Target, phage P2 GpU from Gimesia (possibly a single domain): MSAPIVHAGFQFPGIHQELIFGSPEANFQINEVFGLDGITLLDGGVGARQINVQMWLYDSYSTTGQLNTKLRAIKDHILNKGDLIDSQGTFFDDVVFLNFDHIQGPLYDSDIGWWKRIRLNFLELTP

Starting binder, a 113-residue nanobody: QVQLQESGGGLVQPGGSLRLSCAASGTVSSLDILGWYRQAPGKERELVASIVLSKYITYAESVEGRFTISRDNVKNTLYLQMNSLKPEDTAMYYCRDFDSDSWGQGTQVTVSS

Predicted starting complex, target first:
């Protein structure tokens, strides 16, 4: 079991994949694309970088109550700024949690119970 | 201490438009992370739109395509243009500066026939 991702003192309650970084030299546009895809900003600002990660949220076998509680806690964390610490202990300063997107689920599996996959979208302001 | 004051709320018919303003004053933070929230009666306060570094904009799914957040960096004023208003948009609207964790007093938006 890998260590959780921590951001601004908030421990994300899921099992995550590797962090994906945007290009530091890429230009991006602030537009409605973010709302249409719901997922990705184009990184066009000097000194800011996107960090994205997919995460599995799981619950028990009986209900979706813990899953819903985890999603609410994540939603309440949106736009907080602070340090992002990955599962390897790598430290990223000055990171904003922009939002998250629903990728798949909620679905039931007899071996793991209720689960959902999401994507976390962070912005590192001074990479 | 940052002071935030919303204005521009009111009563409007469905399909109408309003433009909310949030003026920041006092000992002003960087204002890098700003958002509009709303709270309808009997509901939790929810994020409607946000703007980070005057560039990175997000919207709640329920308002996407109808609302536009913008900022005037000279006036330190945050805006929310609300078009195609629906009765479910009825709420008290608040602006927030995340760095100082400051909230405005709110402005009421009521959409009814």
């Amino acid at each position: 079991m890998s260590a959780p991702i921590v951001h601004a003192g908030f421990q994300f309650p899921g099992i995550h994949q590797e962090l994906i970084f945007g290009s530091p030299e890429a230009n991006f546009q602030i537009n409605e694309v973010f709302g249409l895809d719901g997922i990705t900003l184009l990184d066009g600002g000097v000194g800011a970088r996107q960090i994205n990660v997919q995460m599995w949220l799981y619950d028990s076998y009986s209900t979706t109550g813990q899953l819903n509680t985890k999603l609410r806690a994540i939603k309440d964390h949106i736009l907080n700024k602070g340090d992002l610490i990955d599962s390897q202990g790598t430290f990223f300063d000055d990171v904003v949690f922009l939002n998250f997107d629903h990728i798949q689920g909620p679905l039931y599996d007899s071996d793991i119970g209720w689960w959902k996959r999401i994507r976390l979208n962070f912005l590192e302001l001074t990479p | 201490q940052v002071q935030l004051q919303e204005s521009g709320g009111g009563l409007v018919q469905p399909g109408g438009s309003l433009r909310l303003s949030c003026a920041a004053s006092g000992t002003v933070s960087s204002l890098d992370i700003l958002g509009w929230y709303r709270q309808a009666p009997g509901k939790e306060r929810e994020l409607v739109a946000s703007i980070v570094l005057s560039k990175y904009i997000t919207y709640a799914e329920s308002v996407e395509g109808r609302f536009t957040i913008s900022r005037d960096n000279v006036k330190n004023t945050l805006y929310l243009q609300m078009n195609s208003l629906k009765p479910e948009d009825t709420a008290m609207y608040y602006c927030r500066d995340f760095d100082s964790d400051s909230w405005g007093q709110g402005t009421q938006v009521t959409v009814s026939s």

The site lay mostly on the target's strands, where hydrophobic Leu79, Val96, Leu98 and Leu123 were joined by charged Glu25 and Lys81, with Ile78 and Leu125 in loops. The starting nanobody met Leu79 with Ile33, Leu47, Ser50 and Phe98, while its Asp99 formed a salt bridge with Lys81. Numbering is sequential along each chain, without an antibody scheme, and every change refers to the binder. All structures and effects described here came from computation rather than measurement.

## Variant 1

What p.Leu53Arg did, basically, was leave predicted binding as it was. In CDR2, arginine kept leucine's packing on target Leu125, adding a hydrogen bond to its backbone and a salt bridge to target Asp94. However, the binder shifted, and its Leu47 and Ser50 left target Leu79, perhaps cancelling the gains. The starting design remained the current lead.

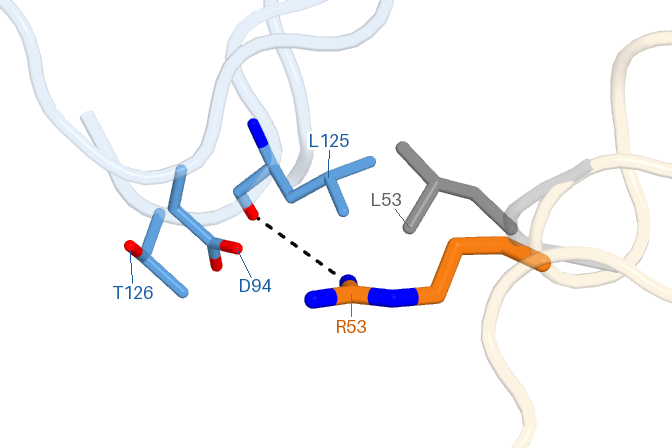
The p.Leu53Arg change near target Asp94 and Leu125, with the old side chain gray, the new one orange and target residues blue. These views use one predicted model apiece and draw its polar contacts as dashes; the text counts only contacts that most of the models share.

## Variant 2

The change p.Val52Ile left the predicted hold on the target looser than the current lead's. Valine had packed against target Leu98, but with isoleucine the binder could not be placed reliably. This CDR2 position may have lacked room for another carbon, and valine stayed.

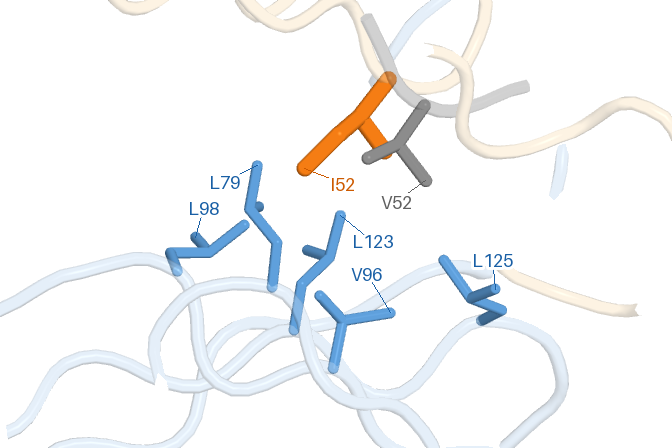
The p.Val52Ile change near target Val96, Leu98 and Leu123.

## Variant 3

Relative to the current lead, p.Leu53Arg with p.Phe98Val seemed to favor predicted complex formation greatly. Arg53 again bonded to the backbone of target Leu125, and Val98 in CDR3 kept phenylalanine's contact with target Leu79. The binder shifted, bringing its framework Leu47 onto target Ile78. Since arginine alone had been neutral, the smaller valine probably allowed a better fit, by itself or together with Arg53. Both changes were carried forward.

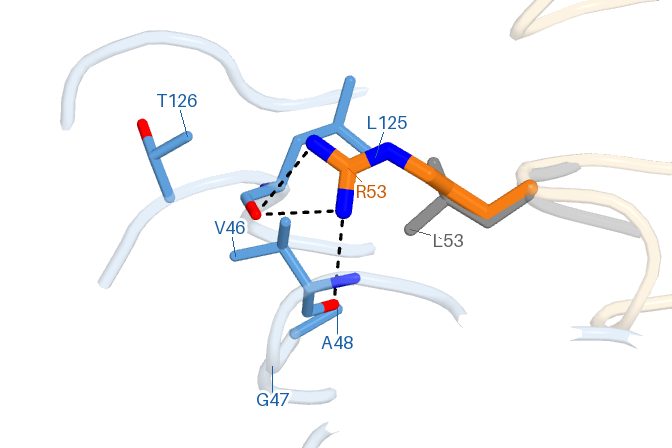
The p.Leu53Arg change near target Val46, Ala48 and Leu125.

## Variant 4

When p.Thr58Trp was modelled, it came out ahead of the current lead. Threonine in CDR2 had touched target Leu98 and Asn99, whereas tryptophan lay against Ile78 and Asn99. As the binder moved, its Tyr56 picked up Leu98 and its Val52 lost target Leu123. The broad indole ring plausibly covered more hydrophobic surface, and this variant became the current lead.

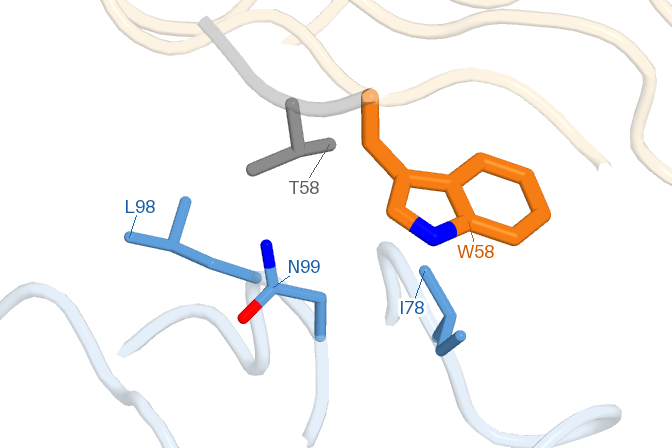
The p.Thr58Trp change near target Ile78, Leu98 and Asn99.

## Variant 5

Once p.Arg53Leu, p.Lys55Arg and p.Val98Phe were made, the predicted interaction was severely undermined, and no dependable binding arrangement emerged. Arg53 had been hydrogen bonding to the backbone of target Val46 and Leu125, which leucine's side chain cannot do. Lys55 had paired with target Glu25, and Val98 had rested on Leu79. Undoing variant 3 was a likely cause, though no change was isolated. None was kept.

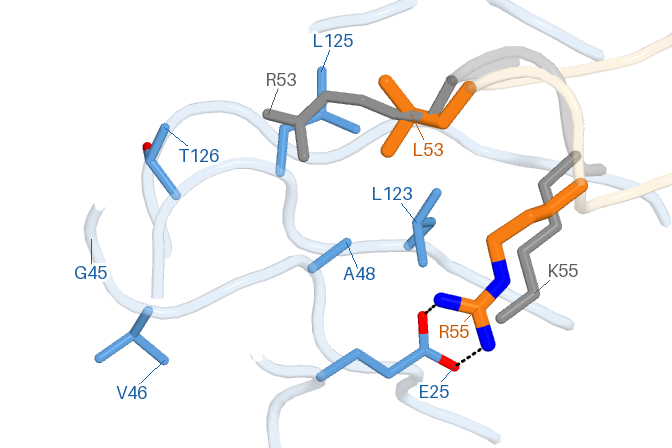
The p.Arg53Leu and p.Lys55Arg changes near target Glu25, Val46 and Leu125.

## Variant 6

Together, p.Arg53Phe and p.Trp58Asn sharply reduced predicted binding and were discarded. The binder's position became uncertain. Phenylalanine could not supply arginine's hydrogen bonds, and small, polar asparagine was unlikely to cover target Ile78 as tryptophan had. Either loss could have been responsible.

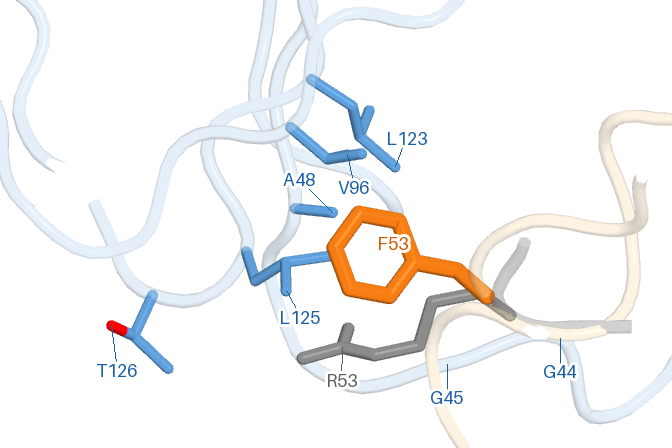
The p.Arg53Phe change near target Ala48, Leu123 and Leu125.

## Variant 7

Combining p.Ile33Met, p.Arg53Trp and p.Tyr56Arg left the modelled hold far looser, so the current lead stood. Ile33 in CDR1 had packed on target Leu79, Lys81 and Val96. Tyr56 had bonded to target Glu25 while touching Gln50, Leu98 and Leu123. With both replaced, along with the backbone-bonding Arg53, no credible complex appeared, and the blame could not be divided.

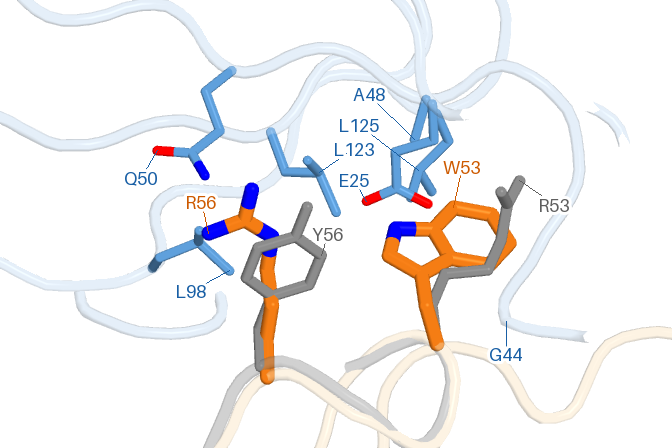
The p.Arg53Trp and p.Tyr56Arg changes near target Glu25, Gln50, Leu98 and Leu125.

## Variant 8

The pair p.Gly35Ser and p.Arg53Lys seemed to disfavor complex formation strongly in the prediction, which settled on no clear arrangement. Lysine kept the charge but lacked arginine's branched array of hydrogen bond donors for the target backbone. Serine added bulk in CDR1, where glycine had only grazed target Leu79. Either might have mattered, and neither was retained.

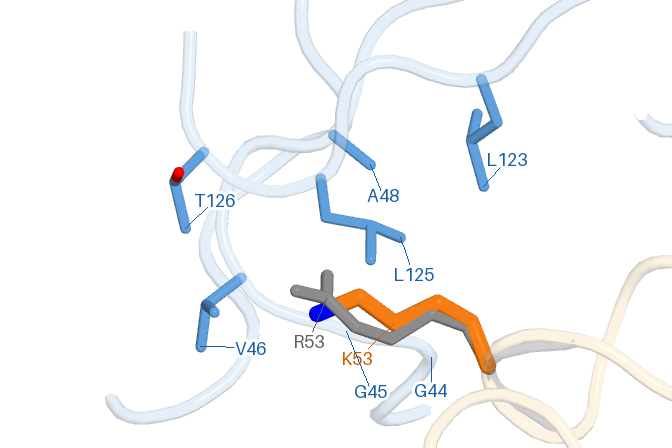
The p.Arg53Lys change near target Val46, Ala48 and Leu125.

## Variant 9

With p.Val52Thr and p.Asp99Ile, the computed result fell far behind the current lead, which stayed in place. Threonine put a hydroxyl where valine had met hydrophobic target Leu98, and isoleucine removed the charge that paired with target Lys81. The binder could no longer be positioned with confidence, possibly for both reasons.

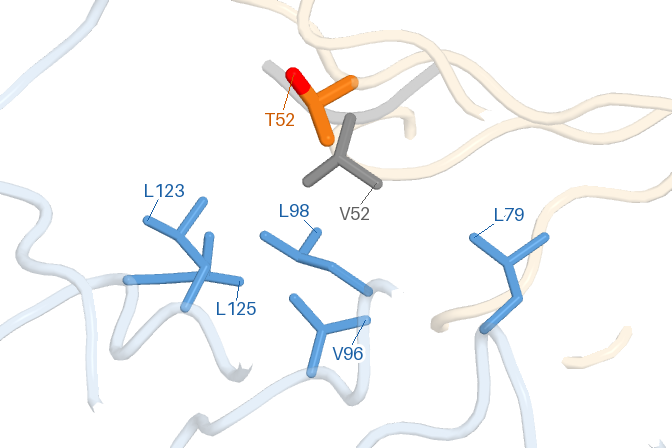
The p.Val52Thr change near target Val96, Leu98 and Leu123.

## Variant 10

After p.Arg96Lys, the predicted interaction was preserved much as in the current lead. Neither residue at this CDR3 position made a consistent contact with the target, so exchanging positive side chains presumably mattered little. Arginine stayed.

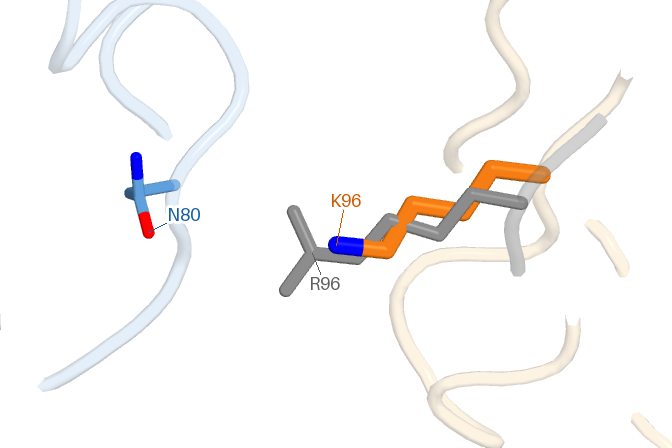
The p.Arg96Lys change near target Asn80.

## Variant 11

What p.Tyr56Met did was greatly reduce predicted binding, leaving no trustworthy model of the complex. Methionine offered neither a flat ring for target Gln50, Leu98 and Leu123 nor a hydrogen bond donor for Glu25. This single change suggested that hydrophobicity alone was insufficient here, and it was dropped.

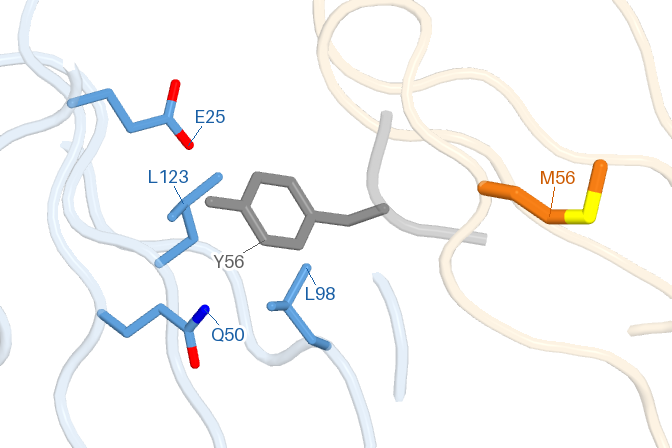
The p.Tyr56Met change near target Glu25, Gln50, Leu98 and Leu123.

## Variant 12

Together, p.Ile33Leu, p.Lys55Arg and p.Tyr56His left the predicted hold tighter than the current lead's. Leu33 kept target Lys81 and Val96 but gave up Leu79. Arg55 preserved the salt bridge to target Glu25 and also packed against it. His56 no longer packed on Glu25, yet retained that hydrogen bond and tyrosine's other contacts, consistent with a need for a polar ring. No one change could be credited, and all three entered the current lead.

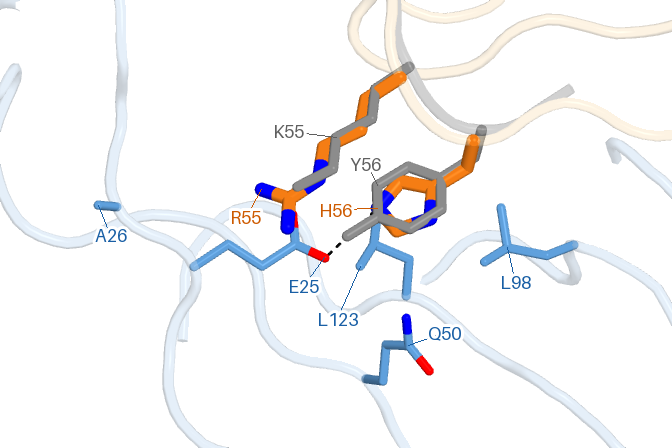
The p.Tyr56His and p.Lys55Arg changes near target Glu25, Gln50, Leu98 and Leu123.

## Variant 13

Relative to the current lead, p.Leu34Val with p.Gly35Ser was predicted to disfavor the complex heavily, and neither was adopted. The original CDR1 residues had hardly reached target Leu79, so lost contacts did not explain why the binder's placement became unreliable. Serine at 35 had also appeared in variant 8, raising suspicion without isolating its effect.

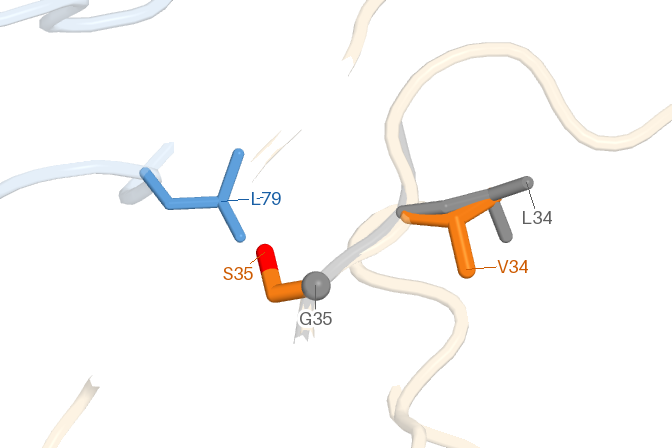
The p.Gly35Ser and p.Leu34Val changes near target Leu79.

## Variant 14

When p.Leu33Ile and p.Gly35Ala were modelled, they came out far behind the current lead and were set aside. Ile33 kept target Val96 and traded Lys81 for Leu79, while Ala35, like glycine, only brushed Leu79. These contacts explained little. Because earlier leads had carried Ile33, the added methyl at 35 was the likelier culprit.

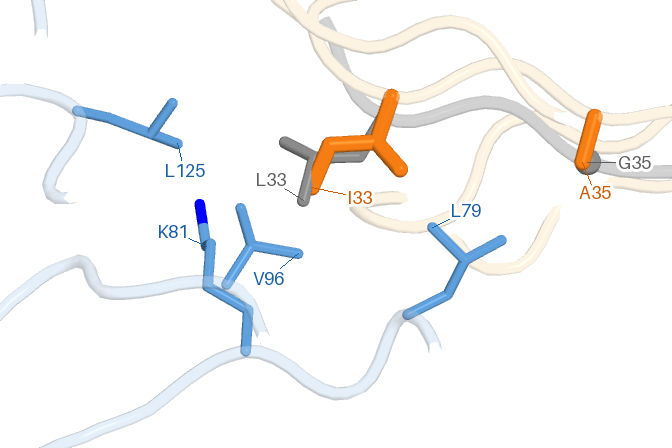
The p.Leu33Ile and p.Gly35Ala changes near target Leu79, Lys81 and Val96.

## Variant 15

Once p.Leu34Phe and p.Ser50Thr were made, the modelled interaction was undermined, so the current lead was unchanged. Phe34 remained marginal to target Leu79, and Thr50 in CDR2 packed on it as serine had. Both residues were larger, but the contacts gave no reason for the decline.

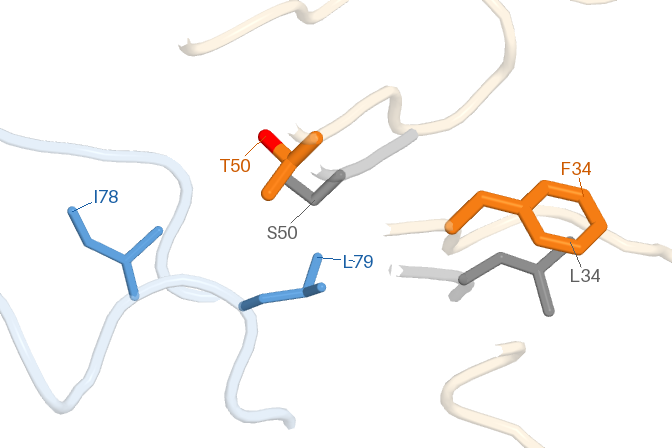
The p.Ser50Thr and p.Leu34Phe changes near target Ile78 and Leu79.

## Variant 16

On its own, p.Gly35Trp cut predicted binding drastically and was not kept. Glycine had scarcely touched target Leu79, and with tryptophan no convincing complex emerged. Along with the serine and alanine variants, this suggested that position 35 had to leave space, either for Leu79 or for the binder's own packing.

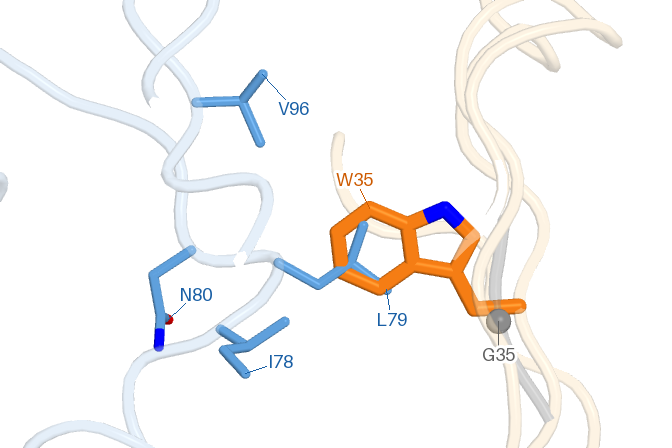
The p.Gly35Trp change near target Ile78, Leu79 and Val96.

## The resulting design

Variant 12 was the best overall, carrying p.Ile33Leu, p.Leu53Arg, p.Lys55Arg, p.Tyr56His, p.Thr58Trp and p.Phe98Val. It was predicted to bind far better than the starting design, with moderate confidence in its interface.

Final sequence: QVQLQESGGGLVQPGGSLRLSCAASGTVSSLDLLGWYRQAPGKERELVASIVRSRHIWYAESVEGRFTISRDNVKNTLYLQMNSLKPEDTAMYYCRDVDSDSWGQGTQVTVSS

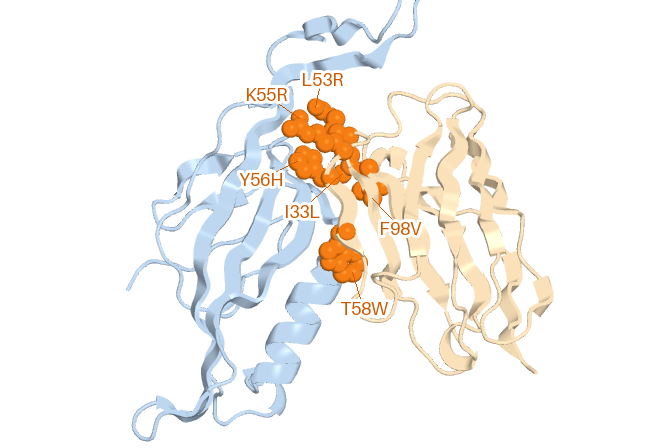
The whole final complex, with the target pale blue, the binder pale orange and side chains differing from the start as orange spheres.

## What the target wanted from a binder

The predictions favored hydrophobic coverage with polar anchors. Binder Tyr37, Leu47, Ser50 and a compact Val98 surrounded target Leu79. The large ring of Trp58 covered target Ile78 and Asn99, Val52 fitted target Leu98, and aliphatic Leu33 met Lys81 and Val96.

For the anchors, the predictions favored a positive residue at binder position 55 and a hydrogen-bonding ring at 56 facing target Glu25, arginine at 53 for the backbone of target Leu125, and aspartate at 99 opposite target Lys81. The preferences at 53, 55 and 99 rested largely on contacts and combined changes.

The clearest things to avoid were isoleucine at binder position 52, methionine at 56 and tryptophan at 35. Even small side chains at 35 appeared only in variants with much weaker predicted binding, making glycine the favored choice.